# Tuning a minibinder against an SLH domain-containing protein

The target is an SLH domain-containing protein from Bacillaceae.

Target sequence: MRENPNHTQLIYELDRTKTDAWEELRSVEEEMTDEDRNVVWTNGGNTHSLKYPVYSERINKATNLLYTVGAITPIYNWRSNGLPNHSPSKELSVADAIRTATYIVRSERFGDGAIARAAEIGLLDSILHSLIKWYDE

Starting binder: QSFYDWLEAIFNDVMREARRKGITDERGLRRLIEKYKDIYVAKAPVRGLREALRRYFASERHIQNWVKYGIIELKQ

In silico complex, binder last:
Amino acid sequence: MRENPNHTQLIYELDRTKTDAWEELRSVEEEMTDEDRNVVWTNGGNTHSLKYPVYSERINKATNLLYTVGAITPIYNWRSNGLPNHSPSKELSVADAIRTATYIVRSERFGDGAIARAAEIGLLDSILHSLIKWYDE
Amino acid sequence: QSFYDWLEAIFNDVMREARRKGITDERGLRRLIEKYKDIYVAKAPVRGLREALRRYFASERHIQNWVKYGIIELKQ
């Protein structure tokens, strides 16, 4: 059995010195709209193509900021360790926010839709909330 | 060895060479993706995996995601 990085190791990768990025991330959380969360899926007008998500500028900005602050982290082997279990009624720990953010963003590059599903079900909001709460402590 | 393990191996090889050569643009990344896709298809031991890789890389949308996230990763 291969051990997951512990919460201290994951949190250490977060970079508090990126103050502008953390403030922009706060703005993303505060300004997220239902239009952002209700991601548009399109076939580009081609009924023979599989549908794919078209992300808002705010969701694309969130992805970039998550990389910048260290929430998408190479020390979490998302393929070996998987996605943490998440109850919609339970607040994410900051460590689980890092694990979940890393999983959804890195898996998105190989298949469309992980970010869209996270946005639609409020999981992206939970990730952002947990990270900002930690940053404010 | 899962299909996504093969995709991640391809992505990691692309990014390693892109970093080494200073390639940060879409055209350069697309060339590296095609190169490593061809390498991995040729060495895949099971016919089903070879066909799955070919079908996956035929999708322009999925390649566009690889370029987008490769560029983001290079900024780190």
């Amino acid at each position: 059995m291969r051990e997951n990085p512990n919460h201290t190791q994951l949190i250490y990768e977060l970079d508090r010195t990126k103050t502008d990025a953390w403030e922009e991330l706060r703005s993303v959380e505060e300004e997220m709209t239902d239009e952002d969360r209700n991601v548009v899926w399109t076939n580009g007008g081609n009924t023979h193509s599989l549908k794919y998500p078209v992300y808002s500028e705010r969701i694309n900005k969130a992805t970039n900021l998550l990389y910048t602050v260290g929430a998408i982290t190479p020390i979490y082997n998302w393929r070996s360790n998987g996605l943490p279990n998440h109850s919609p009624s339970k607040e994410l720990s900051v460590a689980d926010a890092i694990r979940t953010a890393t999983y959804i963003v890195r898996s998105e590059r190989f298949g469309d839709g992980a970010i869209a599903r996270a946005a639609e079900i409020g999981l992206l909001d939970s990730i952002l909330h947990s990270l900002i709460k930690w940053y404010d402590e | 060895q899962s299909f996504y393990d093969w995709l991640e191996a391809i992505f990691n090889d692309v990014m390693r060479e892109a970093r080494r050569k200073g390639i940060t643009d879409e055209r350069g990344l697309r060339r590296l993706i095609e190169k490593y896709k061809d390498i991995y298809v040729a060495k895949a031991p099971v016919r089903g995996l070879r066909e799955a890789l070919r079908r996956y890389f035929a999708s322009e949308r999925h390649i566009q995601n690889w370029v987008k996230y490769g560029i983001i990763e290079l900024k780190q």

All structures here, and all verdicts on binding, are computed rather than measured.

## The charged and aromatic patch around target R109 and F110

Problem: Round 1 tries L7R in helix 1 with R61E, Y69W and E73D in helix 4. The original residues touch target F110, D112, E108 and R109, respectively. Claim: variant and starting design bind about equally. True or false?

Solution: False; predicted binding is far worse, with no reliable pose, so the start remains the incumbent. R61E may turn a salt bridge with target D112 into repulsion, though no replacement is isolated.

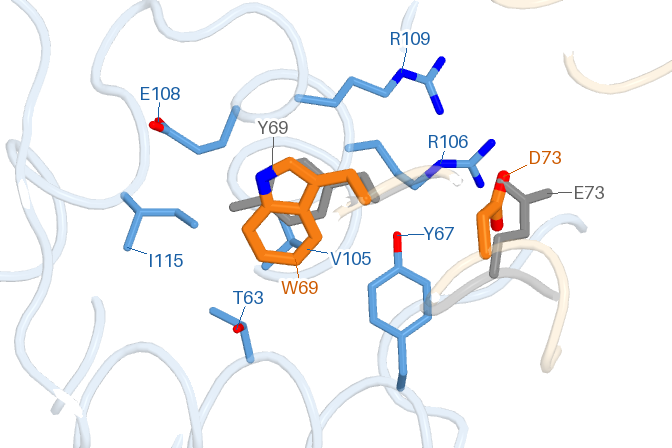
Y69W and E73D near target Y67, E108 and R109, with old side chains gray, new ones orange and target residues blue. Throughout, dashed lines are the polar contacts of just the one model drawn; the text goes by what most predictions agree on, which may be fewer bonds.

Problem: Binder Y56, in helix 3, rests against target F110 and hydrogen-bonds to its backbone. If we introduce Y56F, does binding go down?

Solution: No, predicted binding holds about steady, and the incumbent stays. Phenylalanine keeps the packing without the hydroxyl, suggesting that this hydrogen bond is dispensable.

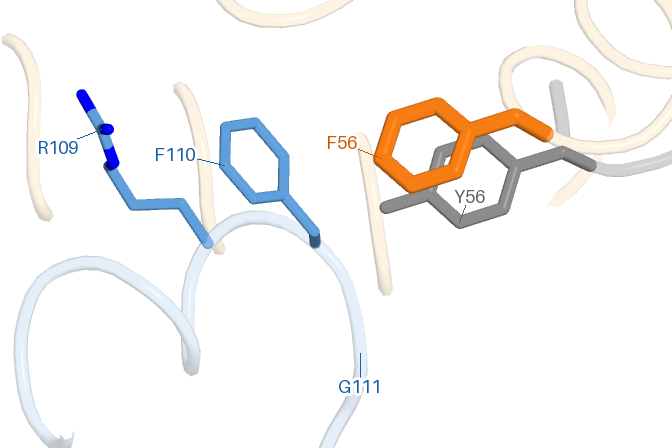
Y56F beside target R109, F110 and G111.

Problem: Binder E73 forms a salt bridge with target R109. Would E73W be preferred over the incumbent?

Solution: No, the prediction is that the incumbent probably binds better. Tryptophan only grazes target R109, apparently a poor exchange for a charge pair.

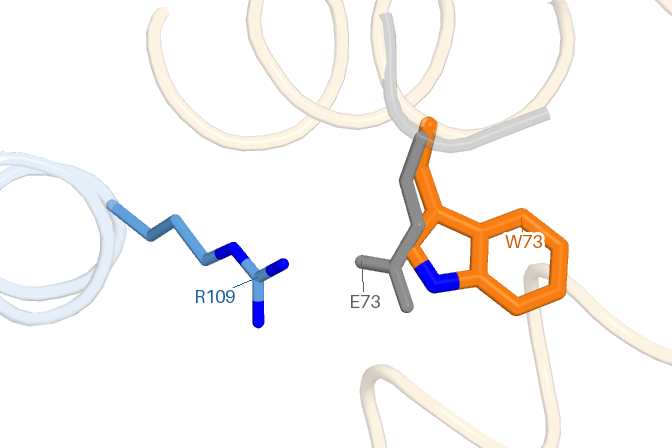
E73W beside target R109.

Problem: Binder S2 hydrogen-bonds to target R79, while binder Y56, Y69 and I72 meet target F110, R109 and Y67, respectively. In what direction, if any, would S2D, Y56F, Y69F and I72W move binding?

Solution: Sharply downward in the prediction, leaving no dependable pose. Y56F was neutral alone, so suspicion falls on the others or the combination; tryptophan may be too bulky beside target Y67.

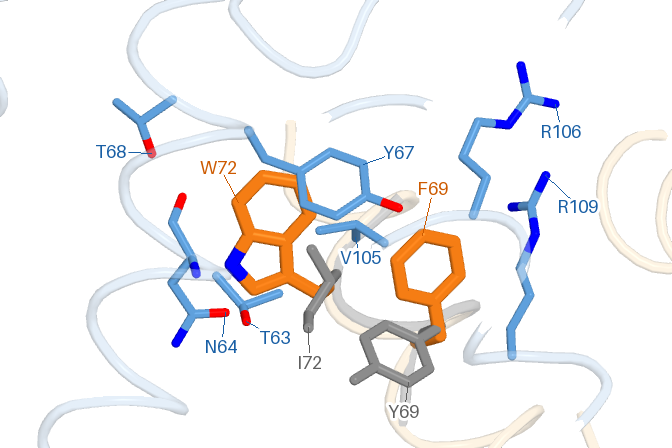
Y69F and I72W, overlaid on the incumbent's pose, near target N64, Y67 and R109.

## Helix 1 and its partners across the interface

Problem: Binder S2 touches target R79, L7 target F110, and Y69 target E108 and R109; binder E8 hydrogen-bonds to target W78. Can S2E, L7F, E8I and Y69V be regarded as beneficial?

Solution: No, they are predicted to be strongly detrimental, and no convincing complex forms. Losing E8's polar group and Y69's ring could both contribute.

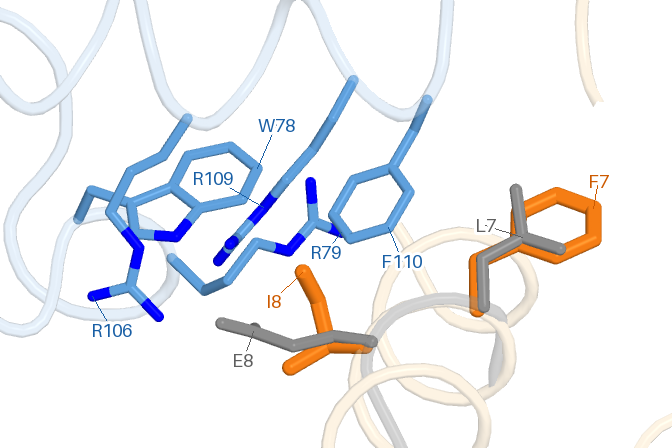
E8I and L7F, overlaid on the incumbent's pose, near target W78, R79 and F110.

Problem: Binder L7 lies against target F110. True or false: L7E would outperform the incumbent.

Solution: False; it is predicted to underperform, and its placement is uncertain. A carboxylate is costly to strip of water and likely suits that aromatic ring less well than leucine.

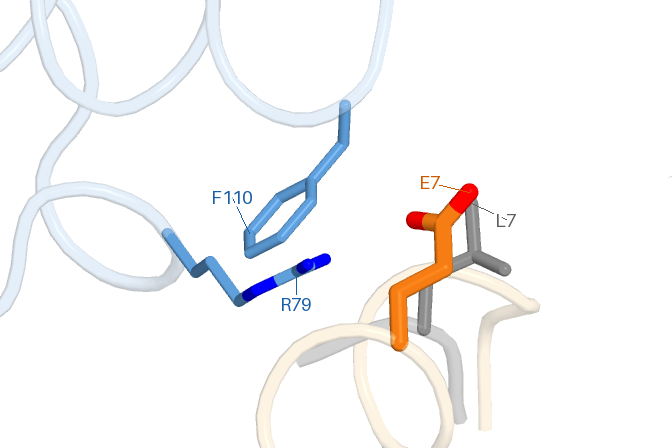
L7E near target R79 and F110.

Problem: Binder D5 and R61 form salt bridges with target R79 and D112; binder Y69 and the terminal Q76 touch target E108 and Y67. Claim: a variant with D5K, R61M, Y69E and Q76V binds about as well as the incumbent. True or false?

Solution: False; modelled binding is far worse, without a settled pose. Both salt bridges lose their charge pairing, and binder K5 and E69 may face like charges.

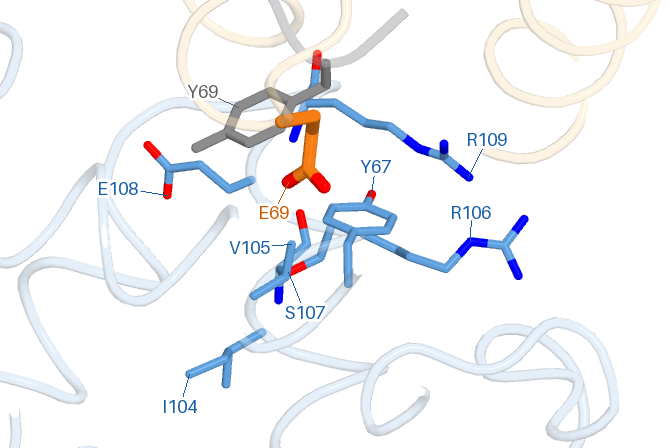
Y69E, overlaid on the incumbent's pose, near target V105, E108 and R109.

Problem: Binder F11 presses against target R109 and F110, whereas W6, E34 and I71, in binder helices 1, 2 and 4, make no steady target contact. If we introduce W6S, F11Y, E34K and I71K, does binding go down?

Solution: Yes, predicted binding drops steeply, and no clear pose emerges. The added hydroxyl may fit poorly, or losing W6 and I71 may loosen the binder's fold.

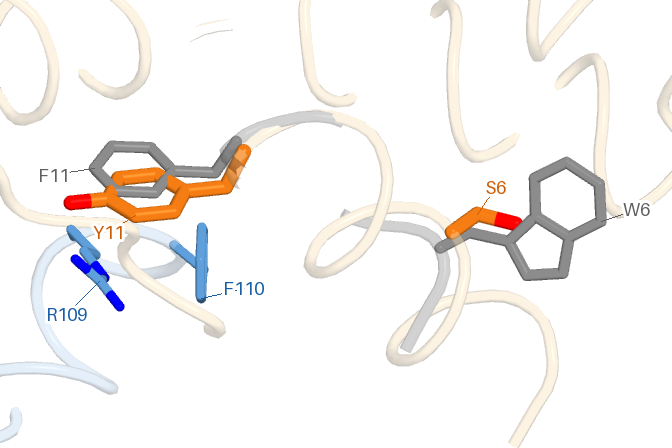
F11Y and W6S, overlaid on the incumbent's pose, with target R109 and F110.

## The binder's aromatic rings

Problem: Binder E8, Y56 and Y69 contact target W78, F110 and R109, respectively, and binder H62 brushes target R109 and G111. Would E8Y, Y56F, H62Y and Y69M be preferred over the incumbent?

Solution: No, the incumbent is expected to bind far better. The variant cannot be placed reliably, so contacts offer no explanation, though the new tyrosines might crowd the interface.

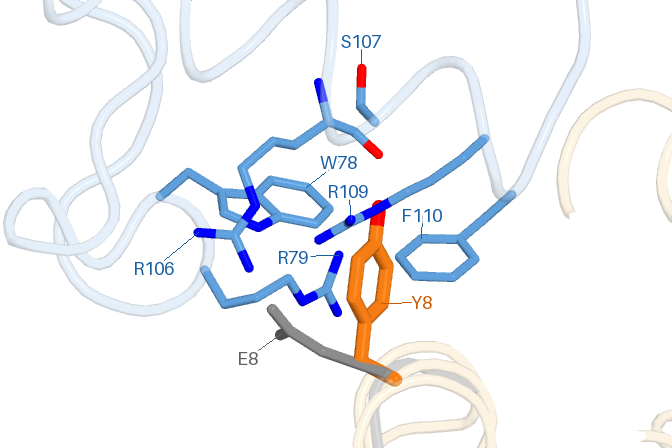
E8Y, overlaid on the incumbent's pose, near target W78, R79 and R106.

Problem: Binder Y56 and W66 touch target F110, Y69 meets target E108 and R109, and I39, in helix 2, has no steady partner. In what direction, if any, would I39E, Y56H, W66F and Y69F move binding?

Solution: Sharply upward in the prediction, and all four replacements enter the new incumbent. Binder H56 and F66 still touch target F110, E39 remains unengaged, and F69 adds target Y67, V105 and I115. Binder E73 loses its salt bridge to target R109 and now pairs with target R106.

Without its hydroxyl, the ring at 69 may settle better among nonpolar side chains. Yet Y69F also appeared in round 4's losing set, and it cannot be credited alone.

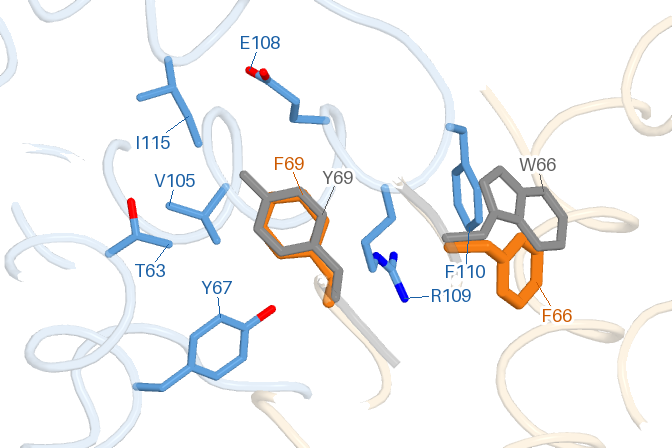
Y69F and W66F among target Y67, V105, F110 and I115.

Problem: Binder F11 lies against target R109 and F110. Can F11D be regarded as beneficial?

Solution: No, it is computed to be highly detrimental, with no trustworthy pose. Aspartate could in principle pair with arginine, but this site seems to need a broad packing surface.

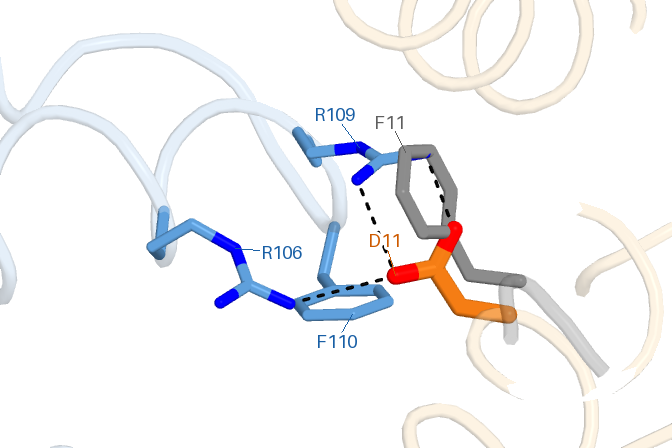
F11D near target R106, R109 and F110.

Problem: Binder Y4 touches target R79 and F110, and L7 also meets target F110. In helix 4, K68 hydrogen-bonds to target N60, and I72 touches target N64 and Y67. True or false: Y4R, L7A, K68R and I72T would outperform the incumbent.

Solution: False; predicted binding falls far short, and the pose is unresolved. Alanine and threonine offer less nonpolar surface, while binder R4 may repel target R79.

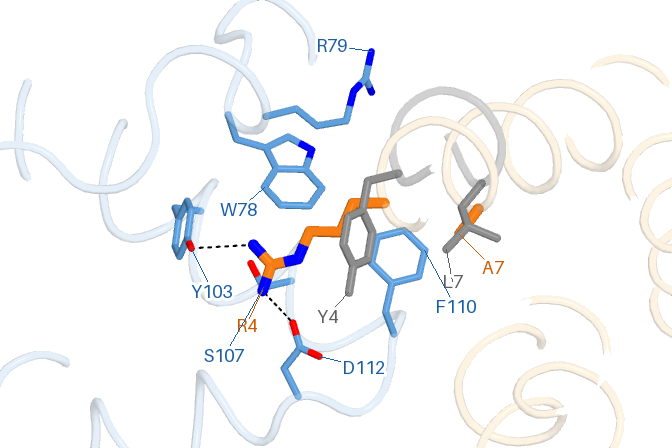
Y4R and L7A near target W78, R79 and F110.

## Salt bridges and hydrogen bonds

Problem: Binder E8 now forms salt bridges with target R79, R106 and R109. Binder R61 and N65 hold target D112, and I72 meets target Y67. Claim: E8W, R61K, N65S and I72V leave binding about equal. True or false?

Solution: False; computed binding is far worse, with no credible pose. Tryptophan cannot balance the arginines' charge, and the shorter helix 4 side chains may miss their partners.

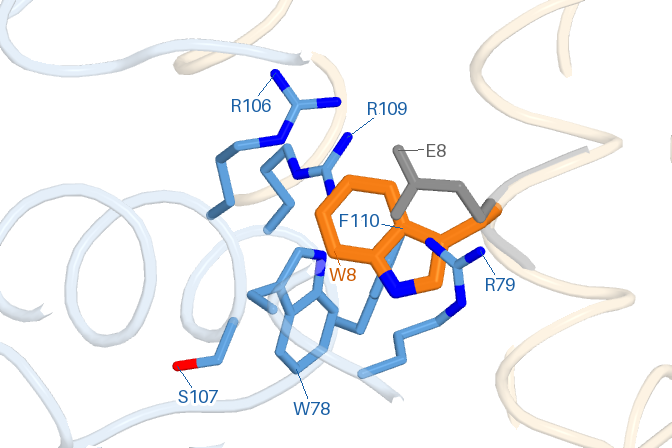
E8W, overlaid on the incumbent's pose, near target R79, R106 and R109.

Problem: Binder L7 and F11 cover target F110, F69 nestles against target V105 and I115, and E73 engages target Y67 and R106. If we introduce L7A, F11S, F69V and E73I, does binding go down?

Solution: Yes, predicted binding plunges, and the binder finds no definite position. Shrinking three nonpolar side chains probably leaves gaps, while isoleucine cannot replace E73's polar bonds.

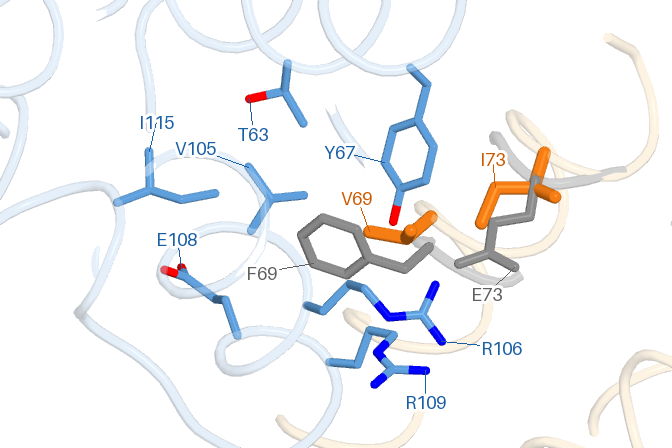
F69V and E73I, overlaid on the incumbent's pose, near target Y67, V105 and R106.

Problem: Binder D5 and E8 pair with target R79, R61 with target D112, and K68 with target N60. Would D5E, E8I, R61E and K68I be preferred over the incumbent?

Solution: No, the incumbent is predicted to bind far better, and the variant lacks a reliable pose. D5E preserves charge, but neutralizing E8 and reversing R61 plausibly spoil the electrostatic match.

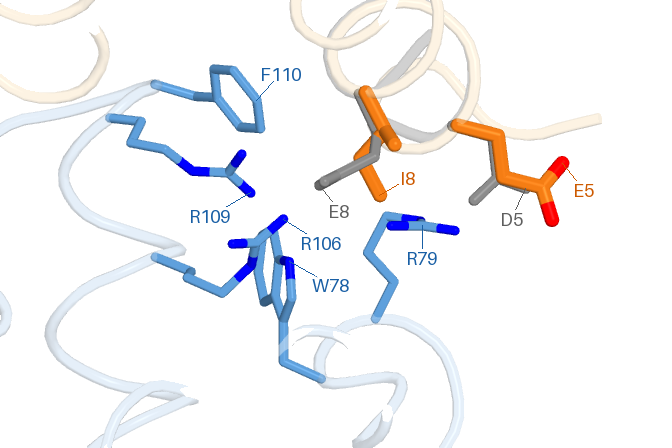
E8I and D5E, overlaid on the incumbent's pose, near target R79, R106 and R109.

## The surfaces around target W78 and Y67

Problem: Binder Y4 touches target R79 and F110, N65 hydrogen-bonds to target D112, and binder F69 and Q76 both meet target Y67. In what direction, if any, would Y4W, N65Q, F69Q and Q76S move binding?

Solution: Far downward in the prediction, with no well-defined complex. Putting polar glutamine against target V105 and I115 is one plausible cause among the four changes.

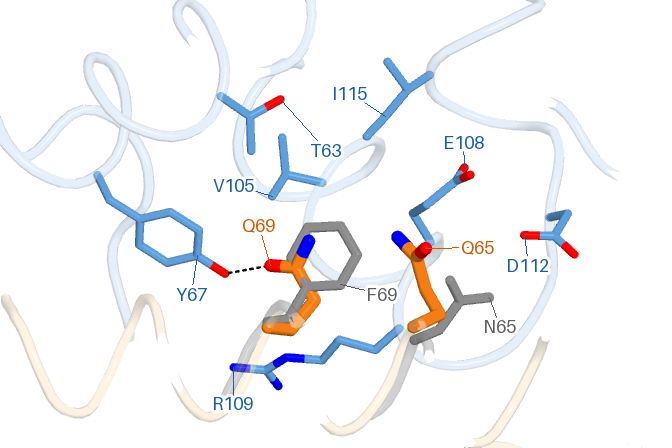
F69Q and N65Q near target V105, D112 and I115.

Problem: Binder Y4, early in helix 1, rests on target R79 and F110. Can Y4L be regarded as beneficial?

Solution: Yes, it is predicted to be beneficial, and the variant becomes the incumbent. Leucine keeps target R79 and trades target F110 for W78, while binder N65 gains contact with target R109. A compact, branched side chain may fit this corner better than a ring.

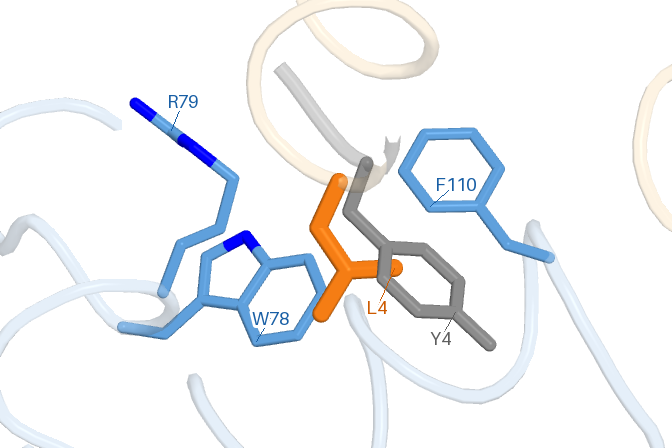
Y4L beside target W78, R79 and F110.

Problem: Binder F69 sits among target Y67, V105, E108, R109 and I115. True or false: F69R would outperform the incumbent.

Solution: False; it is predicted to underperform badly, with no secure pose, so F69 stays. Burying a charge among nonpolar groups and beside target R109 likely outweighs any attraction to target E108.

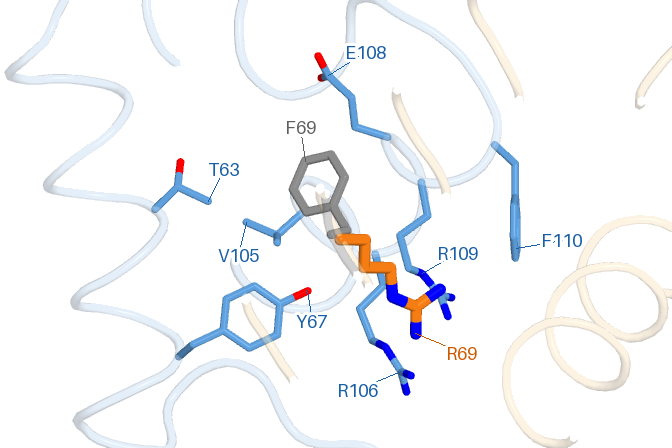
F69R, overlaid on the incumbent's pose, near target V105, E108 and R109.

## The whole interface

The best design comes from round 17. It carries Y4L, I39E, Y56H, W66F and Y69F, and is predicted to bind far better than the start, with a confidently modelled interface.

Final binder: QSFLDWLEAIFNDVMREARRKGITDERGLRRLIEKYKDEYVAKAPVRGLREALRRHFASERHIQNFVKFGIIELKQ

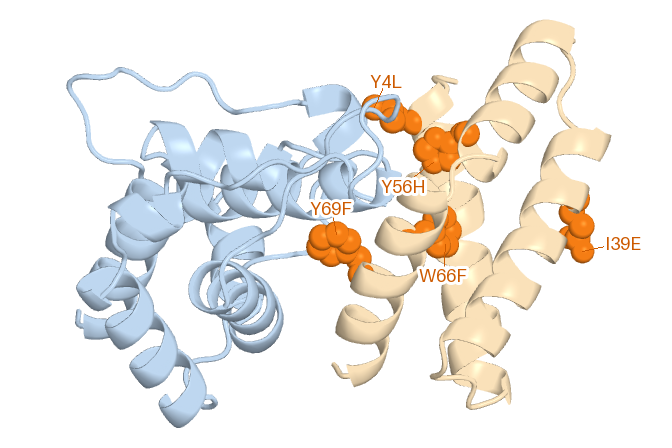
The final complex, with the target pale blue, the binder pale orange and side chains that differ from the start as orange spheres.

The predictions favor a largely nonpolar cover for target F110, supplied by binder L7, F11 and F66, with a ring at 56 that needs no hydroxyl. They also favor leucine at binder position 4, against target W78 and R79, and phenylalanine at 69, against target Y67, V105 and I115. Binder I72 and Q76 extend the packing around target Y67.

Around that packing, the favored design matches charges. Binder D5, E8 and E73 offer acids to the target's arginines, while binder R61 and N65 give target D112 a positive charge and a hydrogen bond. Most of these polar positions were changed only in groups, so their individual importance is less certain.

Above all, the predictions argue against acids at binder positions 7 and 11 and arginine at 69, each of which loses on its own. Combinations that shrink several nonpolar contacts or remove the paired charges also fare poorly.